The target is dihydroneopterin aldolase from Candidatus Trichorickettsia mobilis.

Target sequence: MSDQINLPKLKITDLRLWVHLGCSAEERSNPQAVSISAHFVFPVAPKGAYTDLISDSICYRRAVELIKEAVEGKEFNLIEHLAVRVYDALFSYINEVGYNNLKIKVVATKISPPIPGLYGGVSFSYSGKQH

Starting minibinder sequence: SAEERVKEELKKLEKEAQNSEALKEYIKNGNLGGLYGLKYKMQRRLDQFIDEKLGDILSPEELRALFDQGVVEIDQYFDDIWEEVEKNQ

Structure prediction before any mutation:
Amino acid sequence: MSDQINLPKLKITDLRLWVHLGCSAEERSNPQAVSISAHFVFPVAPKGAYTDLISDSICYRRAVELIKEAVEGKEFNLIEHLAVRVYDALFSYINEVGYNNLKIKVVATKISPPIPGLYGGVSFSYSGKQH
Amino acid sequence: SAEERVKEELKKLEKEAQNSEALKEYIKNGNLGGLYGLKYKMQRRLDQFIDEKLGDILSPEELRALFDQGVVEIDQYFDDIWEEVEKNQ
């Protein structure tokens, strides 16, 4: 088990967006339902967990806005690329606000993939570049 | 009930699709990409119906469950259409 299994997390769960996604023009031409989840894993609980001050944690409202902005007006071929674009937006935000030690995980799900009989969706999970 | 209202809306959406010239064209030409485009449009219309008609009545969890149930039914409707296209080739 990862040492991170019991670390404090802030989760954005199942943000449903309508995204122009798919390799064929016909699939991509109409927005399809995508689920985005994002996890922010803290090495220690943010100060706000104890102070109850908004300024002592990250702003999940801003994070949701950034996720929406990352897909707005964009087209994507691959769910993998969508996940990376969302991750990059959140990573930049976390660094700008001084939470450089957070780990971010993004899960993007194509809810209705164009494969007959596949009703559970297709997901890609991304936590940053591997070294 | 909310489930009955969604089921009735799905029947309406499927009937409208069955009568559409775009669907007939995509079936005739075996255009799977076009069929999925119509499918996504139908799913979005279902989502709008649920939000507009049930959004003030049901919890977010209940609304999501209804949408998810409807997506599966819509997926099966379009999968059945595609299977018929393949049988006729």

All structures and binding effects described here come from computation, and none has been measured.

The first step, Arg44→Tyr in the binder's third helix, is predicted to leave binding essentially unchanged. Arginine lies against Trp18, on a strand of the target, and tyrosine does the same. Both offer a broad surface to an indole ring, which may be why they are interchangeable here. The starting design remains the reference.

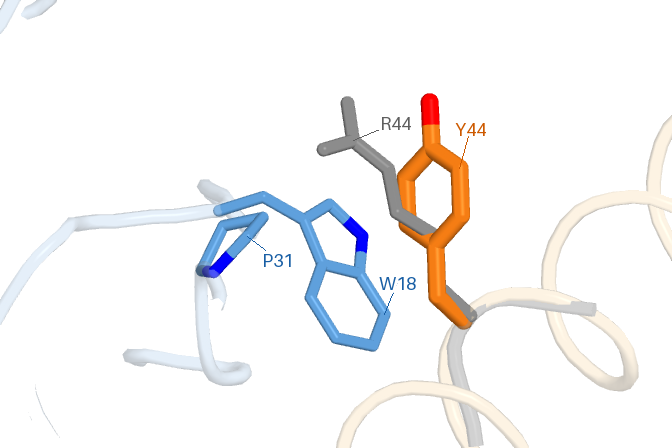
Arg44→Tyr near the target's Trp18 and Pro31, with the old side chain in gray, the new one in orange and target residues in blue. The close-ups each come from a single predicted structure, whose polar contacts are dashed; the text follows the consensus of the predictions, so the two can differ.

Lys39→Asn/Tyr40→Arg/Asp79→Met is predicted to weaken binding sharply. In the reference, Lys39 and Tyr40 both hydrogen bond to the target's Ser112, and Tyr40 also rests on Glu27 and Gln32. Asp79, in the binder's fourth helix, touches Pro116 and hydrogen bonds to Tyr119 and the Gly117 backbone. The variant has no reliable bound model, so its contacts are unknown. Disturbing both ends of the target's Ser112–Tyr119 loop at once is a plausible cause, and the substitutions are dropped.

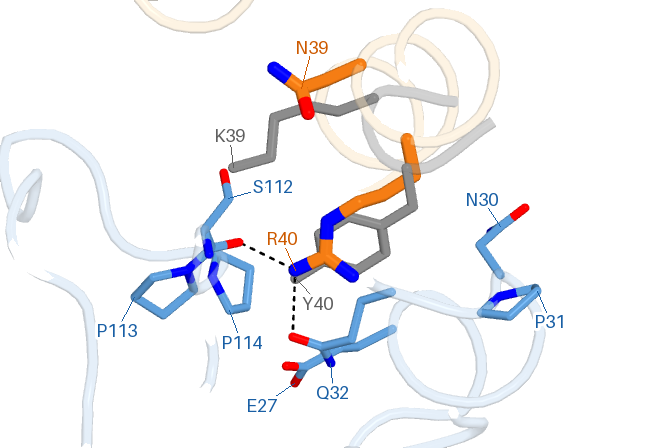
Tyr40→Arg and Lys39→Asn, with target residues including Glu27, Gln32 and Ser112.

With Ala17→His/Gly37→Ser/Trp82→Phe, binding is predicted to strengthen. Gly37, in the third helix, only grazes the target's Glu26 and Asn30. Serine adds a small hydroxyl-bearing side chain that hydrogen bonds to Ser29, Asn30 and the Glu26 backbone while nestling against Glu27. Binder position 17 has no lasting target contact before or after, Phe82 gives up tryptophan's contact with Pro116, and Tyr40 loses its bond to the Ser112 backbone. The serine is the likeliest source of the gain, though it is not tested alone. All three substitutions enter the reference.

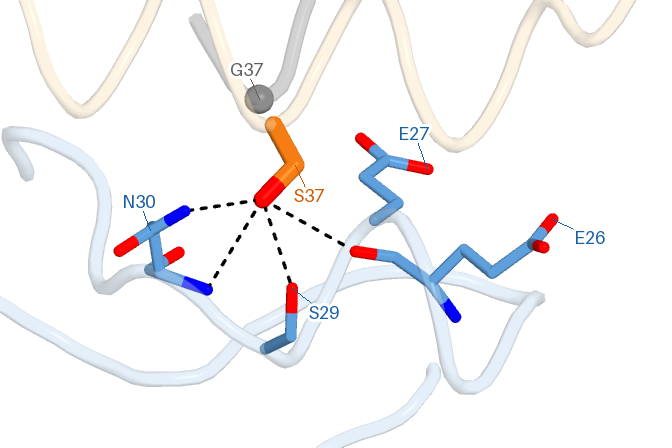
Gly37→Ser beside the target's Glu26, Glu27, Ser29 and Asn30.

The next step, Tyr26→Lys/Gly33→Asp/Asp75→Lys, is also predicted to strengthen binding. In the binder's second helix, Lys26 forms a salt bridge with the target's Glu26, where tyrosine had no stable contact. The binder's Asp33 gains a hydrogen bond to Ser24, at the price of sitting near the similarly charged Glu27.

In the fourth helix, Asp75 had bonded to Ser112 and touched Tyr119. Lysine keeps the Tyr119 contact, lies along Leu118 and hydrogen bonds to the backbone of Ile115 and Leu118, as suits an amino group facing a loop's carbonyl oxygens. Elsewhere, Lys39 gains a bond to the Ser112 backbone, while Gln43 loses its bond to Ser112 and Asp47 its bond to Trp18. Each substitution could contribute, and this variant becomes the reference.

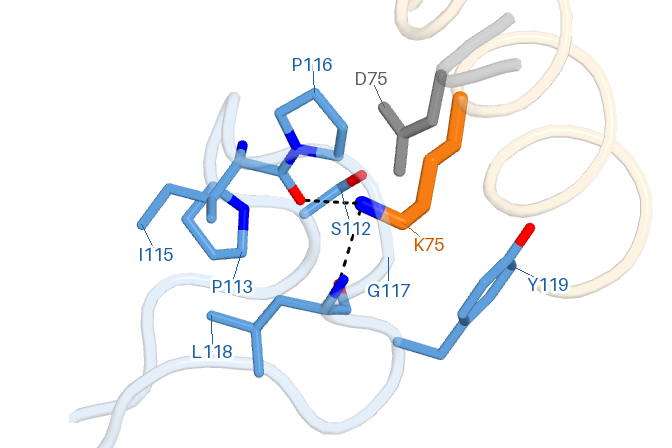
Asp75→Lys at the target loop running from Ser112 to Tyr119.

Ser37→Asp/Gln43→Arg/Arg44→Lys is predicted to weaken binding greatly, and no dependable complex emerges. Aspartate cannot donate hydrogen bonds as serine's hydroxyl does, and it would bring negative charge close to the target's Glu26 and Glu27. That is a reasonable suspect, but the other two substitutions alter residues lying against Trp18 and may share the blame. The reference stands.

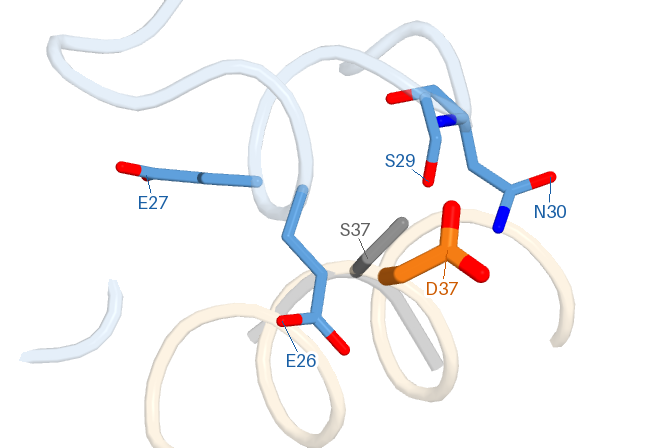
Ser37→Asp overlaid on the earlier design's pose, near the target's Glu26, Glu27, Ser29 and Asn30.

A large weakening of binding is also predicted for Lys39→Phe/Val71→Trp/Lys75→Ala. Phe39 sits against the target's Pro114 but cannot make lysine's hydrogen bonds to Ser112. Trp71 extends valine's contact with Ile111 to the target's Ala33 and Ser112. Ala75 no longer engages the target, and Asp79 loses its bond to the Gly117 backbone. The added aromatic surface apparently does not make up for the lost polar contacts along this loop, and the variant is set aside.

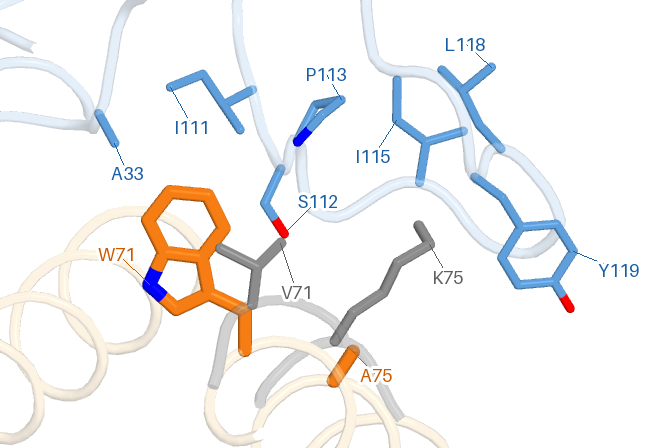
Lys75→Ala and Val71→Trp, with target residues including Ala33, Ile111, Ile115 and Leu118.

Lys41→Arg/Arg44→Ala/Lys75→Leu is predicted to weaken binding severely, leaving the binder without a credible placement. In the reference, Lys41 touches the target's Asn30, and Arg44 covers Trp18 and Pro31. Alanine would remove most of that cover, while leucine at position 75 has no amino group to offer the loop backbone. Either loss could matter, and none of the substitutions is kept.

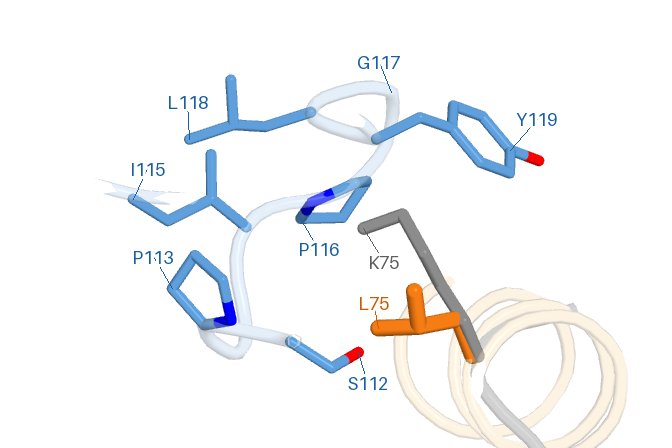
Lys75→Leu overlaid on the earlier design's pose, beside target residues including Ile115, Leu118 and Tyr119.

On its own, Asp68→Glu is predicted to weaken binding drastically. Asp68, in the fourth helix, forms a salt bridge with Arg16 on a strand of the target. Glutamate has the same charge and just one more methylene, yet the variant yields no trustworthy complex. The salt bridge may depend on aspartate's exact reach, although the contacts alone do not explain so large an effect. Asp68 stays.

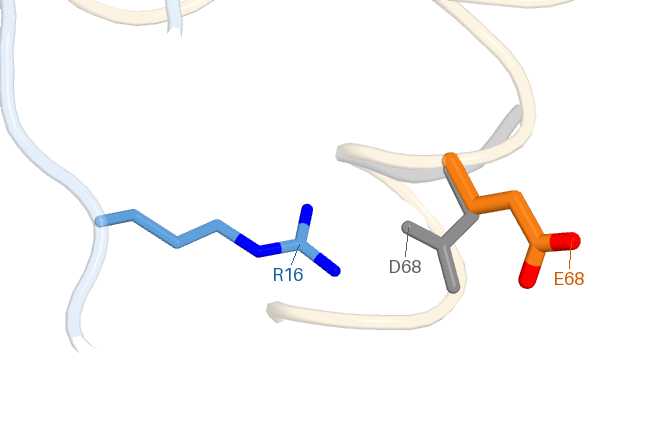
Asp68→Glu overlaid on the earlier design's pose, next to the target's Arg16.

For Tyr36→Leu/Lys39→Glu/Asp79→Gly, the prediction is much weaker binding, again with no settled bound structure. Tyr36 spans the target's Glu27 and Pro114, which a smaller leucine may be unable to do. Glutamate at position 39 reverses the charge and cannot donate a hydrogen bond to the Ser112 backbone. Glycine at position 79 removes the side chain that meets Pro116 and Gly117, and may loosen the helix too. These effects cannot be separated, and the reference is retained.

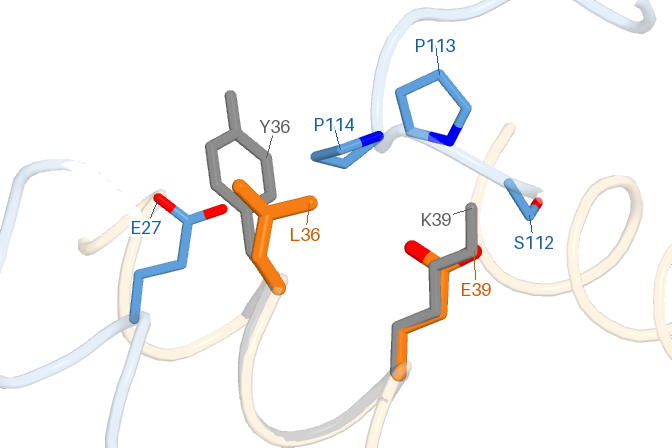
Lys39→Glu and Tyr36→Leu overlaid on the earlier design's pose, near the target's Glu27, Ser112, Pro113 and Pro114.

The single substitution Gln43→Glu is predicted to strengthen binding. In the reference, this third-helix glutamine only leans on the target's Trp18. Glutamate keeps that contact and adds a hydrogen bond to Ser112, probably because a carboxylate is a better acceptor than an amide of similar size. Nearby, Asp47 regains its bond to Trp18, and Lys39 and Tyr40 settle against Pro114. Some contacts fade, including Val71 with Ile111 and Asp79 with the Gly117 backbone, but Glu43 is carried into the new reference.

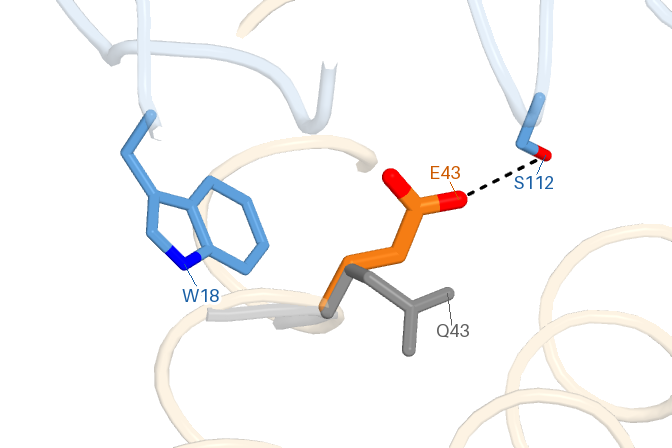
Gln43→Glu with the target's Trp18 and Ser112.

Lys41→Leu/Glu43→Tyr/Phe67→Met is predicted to weaken binding by a wide margin and gives no convincing complex. Tyrosine replaces the carboxylate that bonds to Ser112 with a bulky ring. Methionine removes the aromatic ring that the fourth helix sets against the target's Trp18 and Ala33, and leucine changes the residue touching Asn30. Poorer fit around Trp18 is one possible explanation. The variant is discarded.

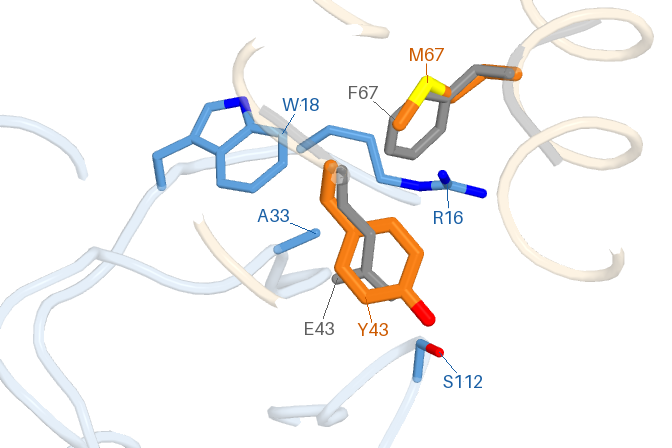
Glu43→Tyr and Phe67→Met overlaid on the earlier design's pose, near the target's Arg16, Trp18, Ala33 and Ser112.

Leu10→Val/Arg44→Tyr/Asp47→His is predicted to make little difference to binding. Position 10, in the binder's first helix, has no consistent contact with the target either way. Tyr44 and His47 both stay against Trp18, though arginine's contact with Pro31 and aspartate's hydrogen bond to Trp18 disappear. Contact with the indole may be enough at these two positions. The reference does not change.

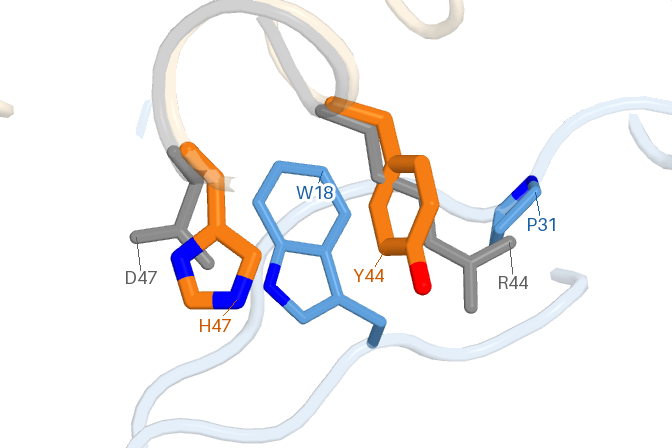
Arg44→Tyr and Asp47→His beside the target's Trp18 and Pro31.

Taken alone, Asp47→His leaves predicted binding about where it was. Histidine touches the target's Trp18 without hydrogen bonding to it, which suggests that aspartate's bond is either minor or offset by contact between the rings. Asp47 is retained.

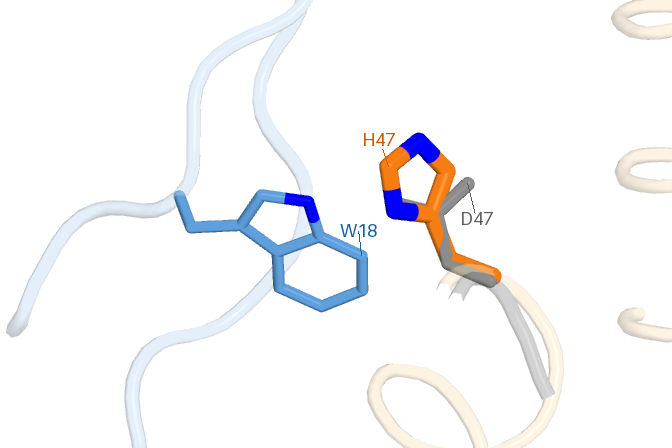
Asp47→His next to the target's Trp18.

Arg44→Tyr, now made on the current reference, is again predicted to have no real effect on binding. Tyrosine keeps the contact with the target's Trp18 and gives up the one with Pro31. Neither that contact nor the positive charge appears essential, and Arg44 stays.

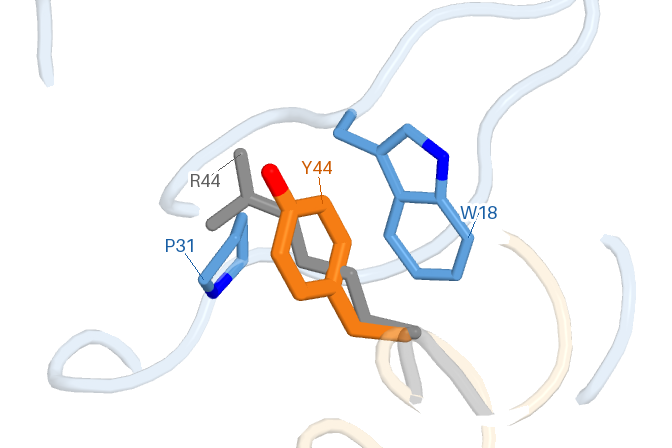
Arg44→Tyr with the target's Trp18 and Pro31.

Tyr40→His is predicted to weaken binding substantially. From the third helix, Tyr40 hydrogen bonds to the target's Glu27 and Gln32 and lies against both, as well as Asn30 and Pro114. Histidine touches only Asn30 and Gln32, without those hydrogen bonds, and Lys39 also slips off Pro114. The smaller ring seems unable to link these separate stretches of the target as a phenol does. Tyr40 is kept.

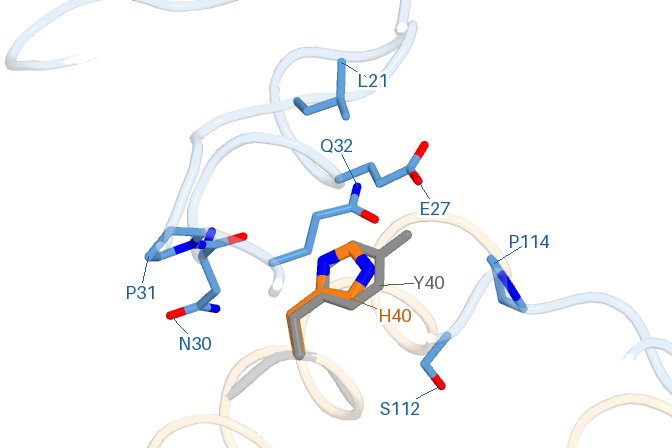
Tyr40→His among target residues including Glu27, Asn30, Gln32 and Pro114.

With Arg44→Tyr/Ser59→Thr/Asp80→Pro, predicted binding holds roughly steady. Tyr44 once more rests on the target's Trp18 without reaching Pro31. Binder positions 59, in a loop, and 80, in the fourth helix, make no persistent target contact before or after. Proline usually strains a helix, so this neutral result is little evidence that it would be harmless to the fold. The variant is not adopted.

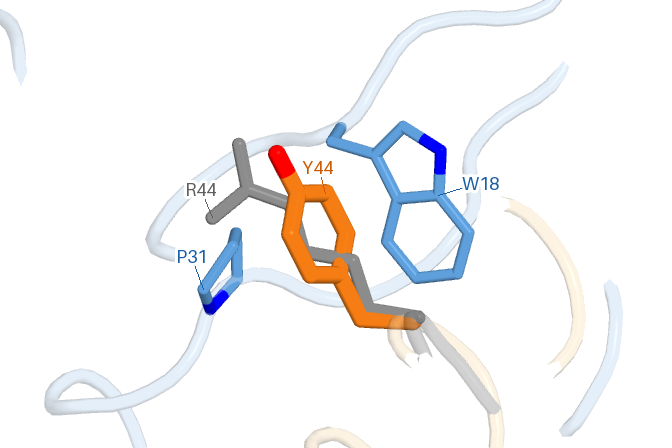
Arg44→Tyr shown against the target's Trp18 and Pro31.

The best design overall is the reference reached with Gln43→Glu, carrying Ala17→His/Tyr26→Lys/Gly33→Asp/Gly37→Ser/Gln43→Glu/Asp75→Lys/Trp82→Phe. It is predicted to bind far more strongly than the starting design, and its interface is modelled with confidence.

Final sequence: SAEERVKEELKKLEKEHQNSEALKEKIKNGNLDGLYSLKYKMERRLDQFIDEKLGDILSPEELRALFDQGVVEIKQYFDDIFEEVEKNQ

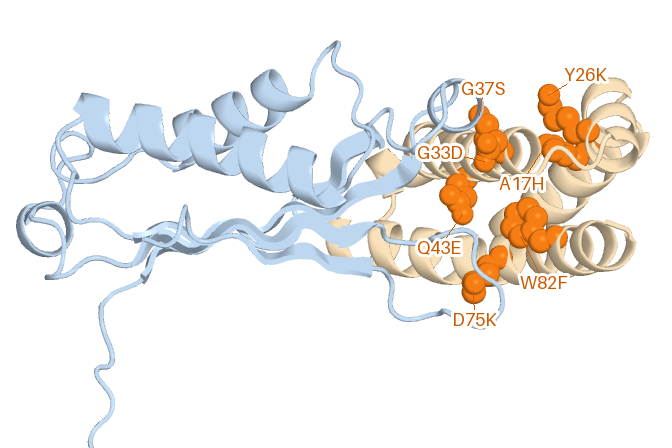
The whole final complex, with the target in pale blue, the binder in pale orange and side chains that differ from the start as orange spheres.

Against this target, the predictions favor a binder whose third and fourth helices carry well-fitted polar and aromatic side chains. The clearest evidence comes from single substitutions: tyrosine over histidine at binder position 40, linking Glu27, Gln32 and Pro114; glutamate over glutamine at 43, between Trp18 and Ser112; and aspartate over glutamate at 68, facing Arg16.

Grouped substitutions give more tentative support to a small hydroxyl at binder position 37 for the target's Glu26–Asn30 stretch, a positive charge at binder position 26 opposite the target's Glu26, and lysines at 39 and 75 to donate hydrogen bonds to the Ser112–Tyr119 loop. Tyr36, Phe67 and Asp79 are worth preserving on the same indirect evidence. Positions 44 and 47 are more forgiving, accepting tyrosine and histidine respectively while staying against Trp18. The predictions argue against shrinking Tyr40 or lengthening Asp68 and, less directly, against putting an acid at position 37 or trading the loop-binding lysines for nonpolar side chains.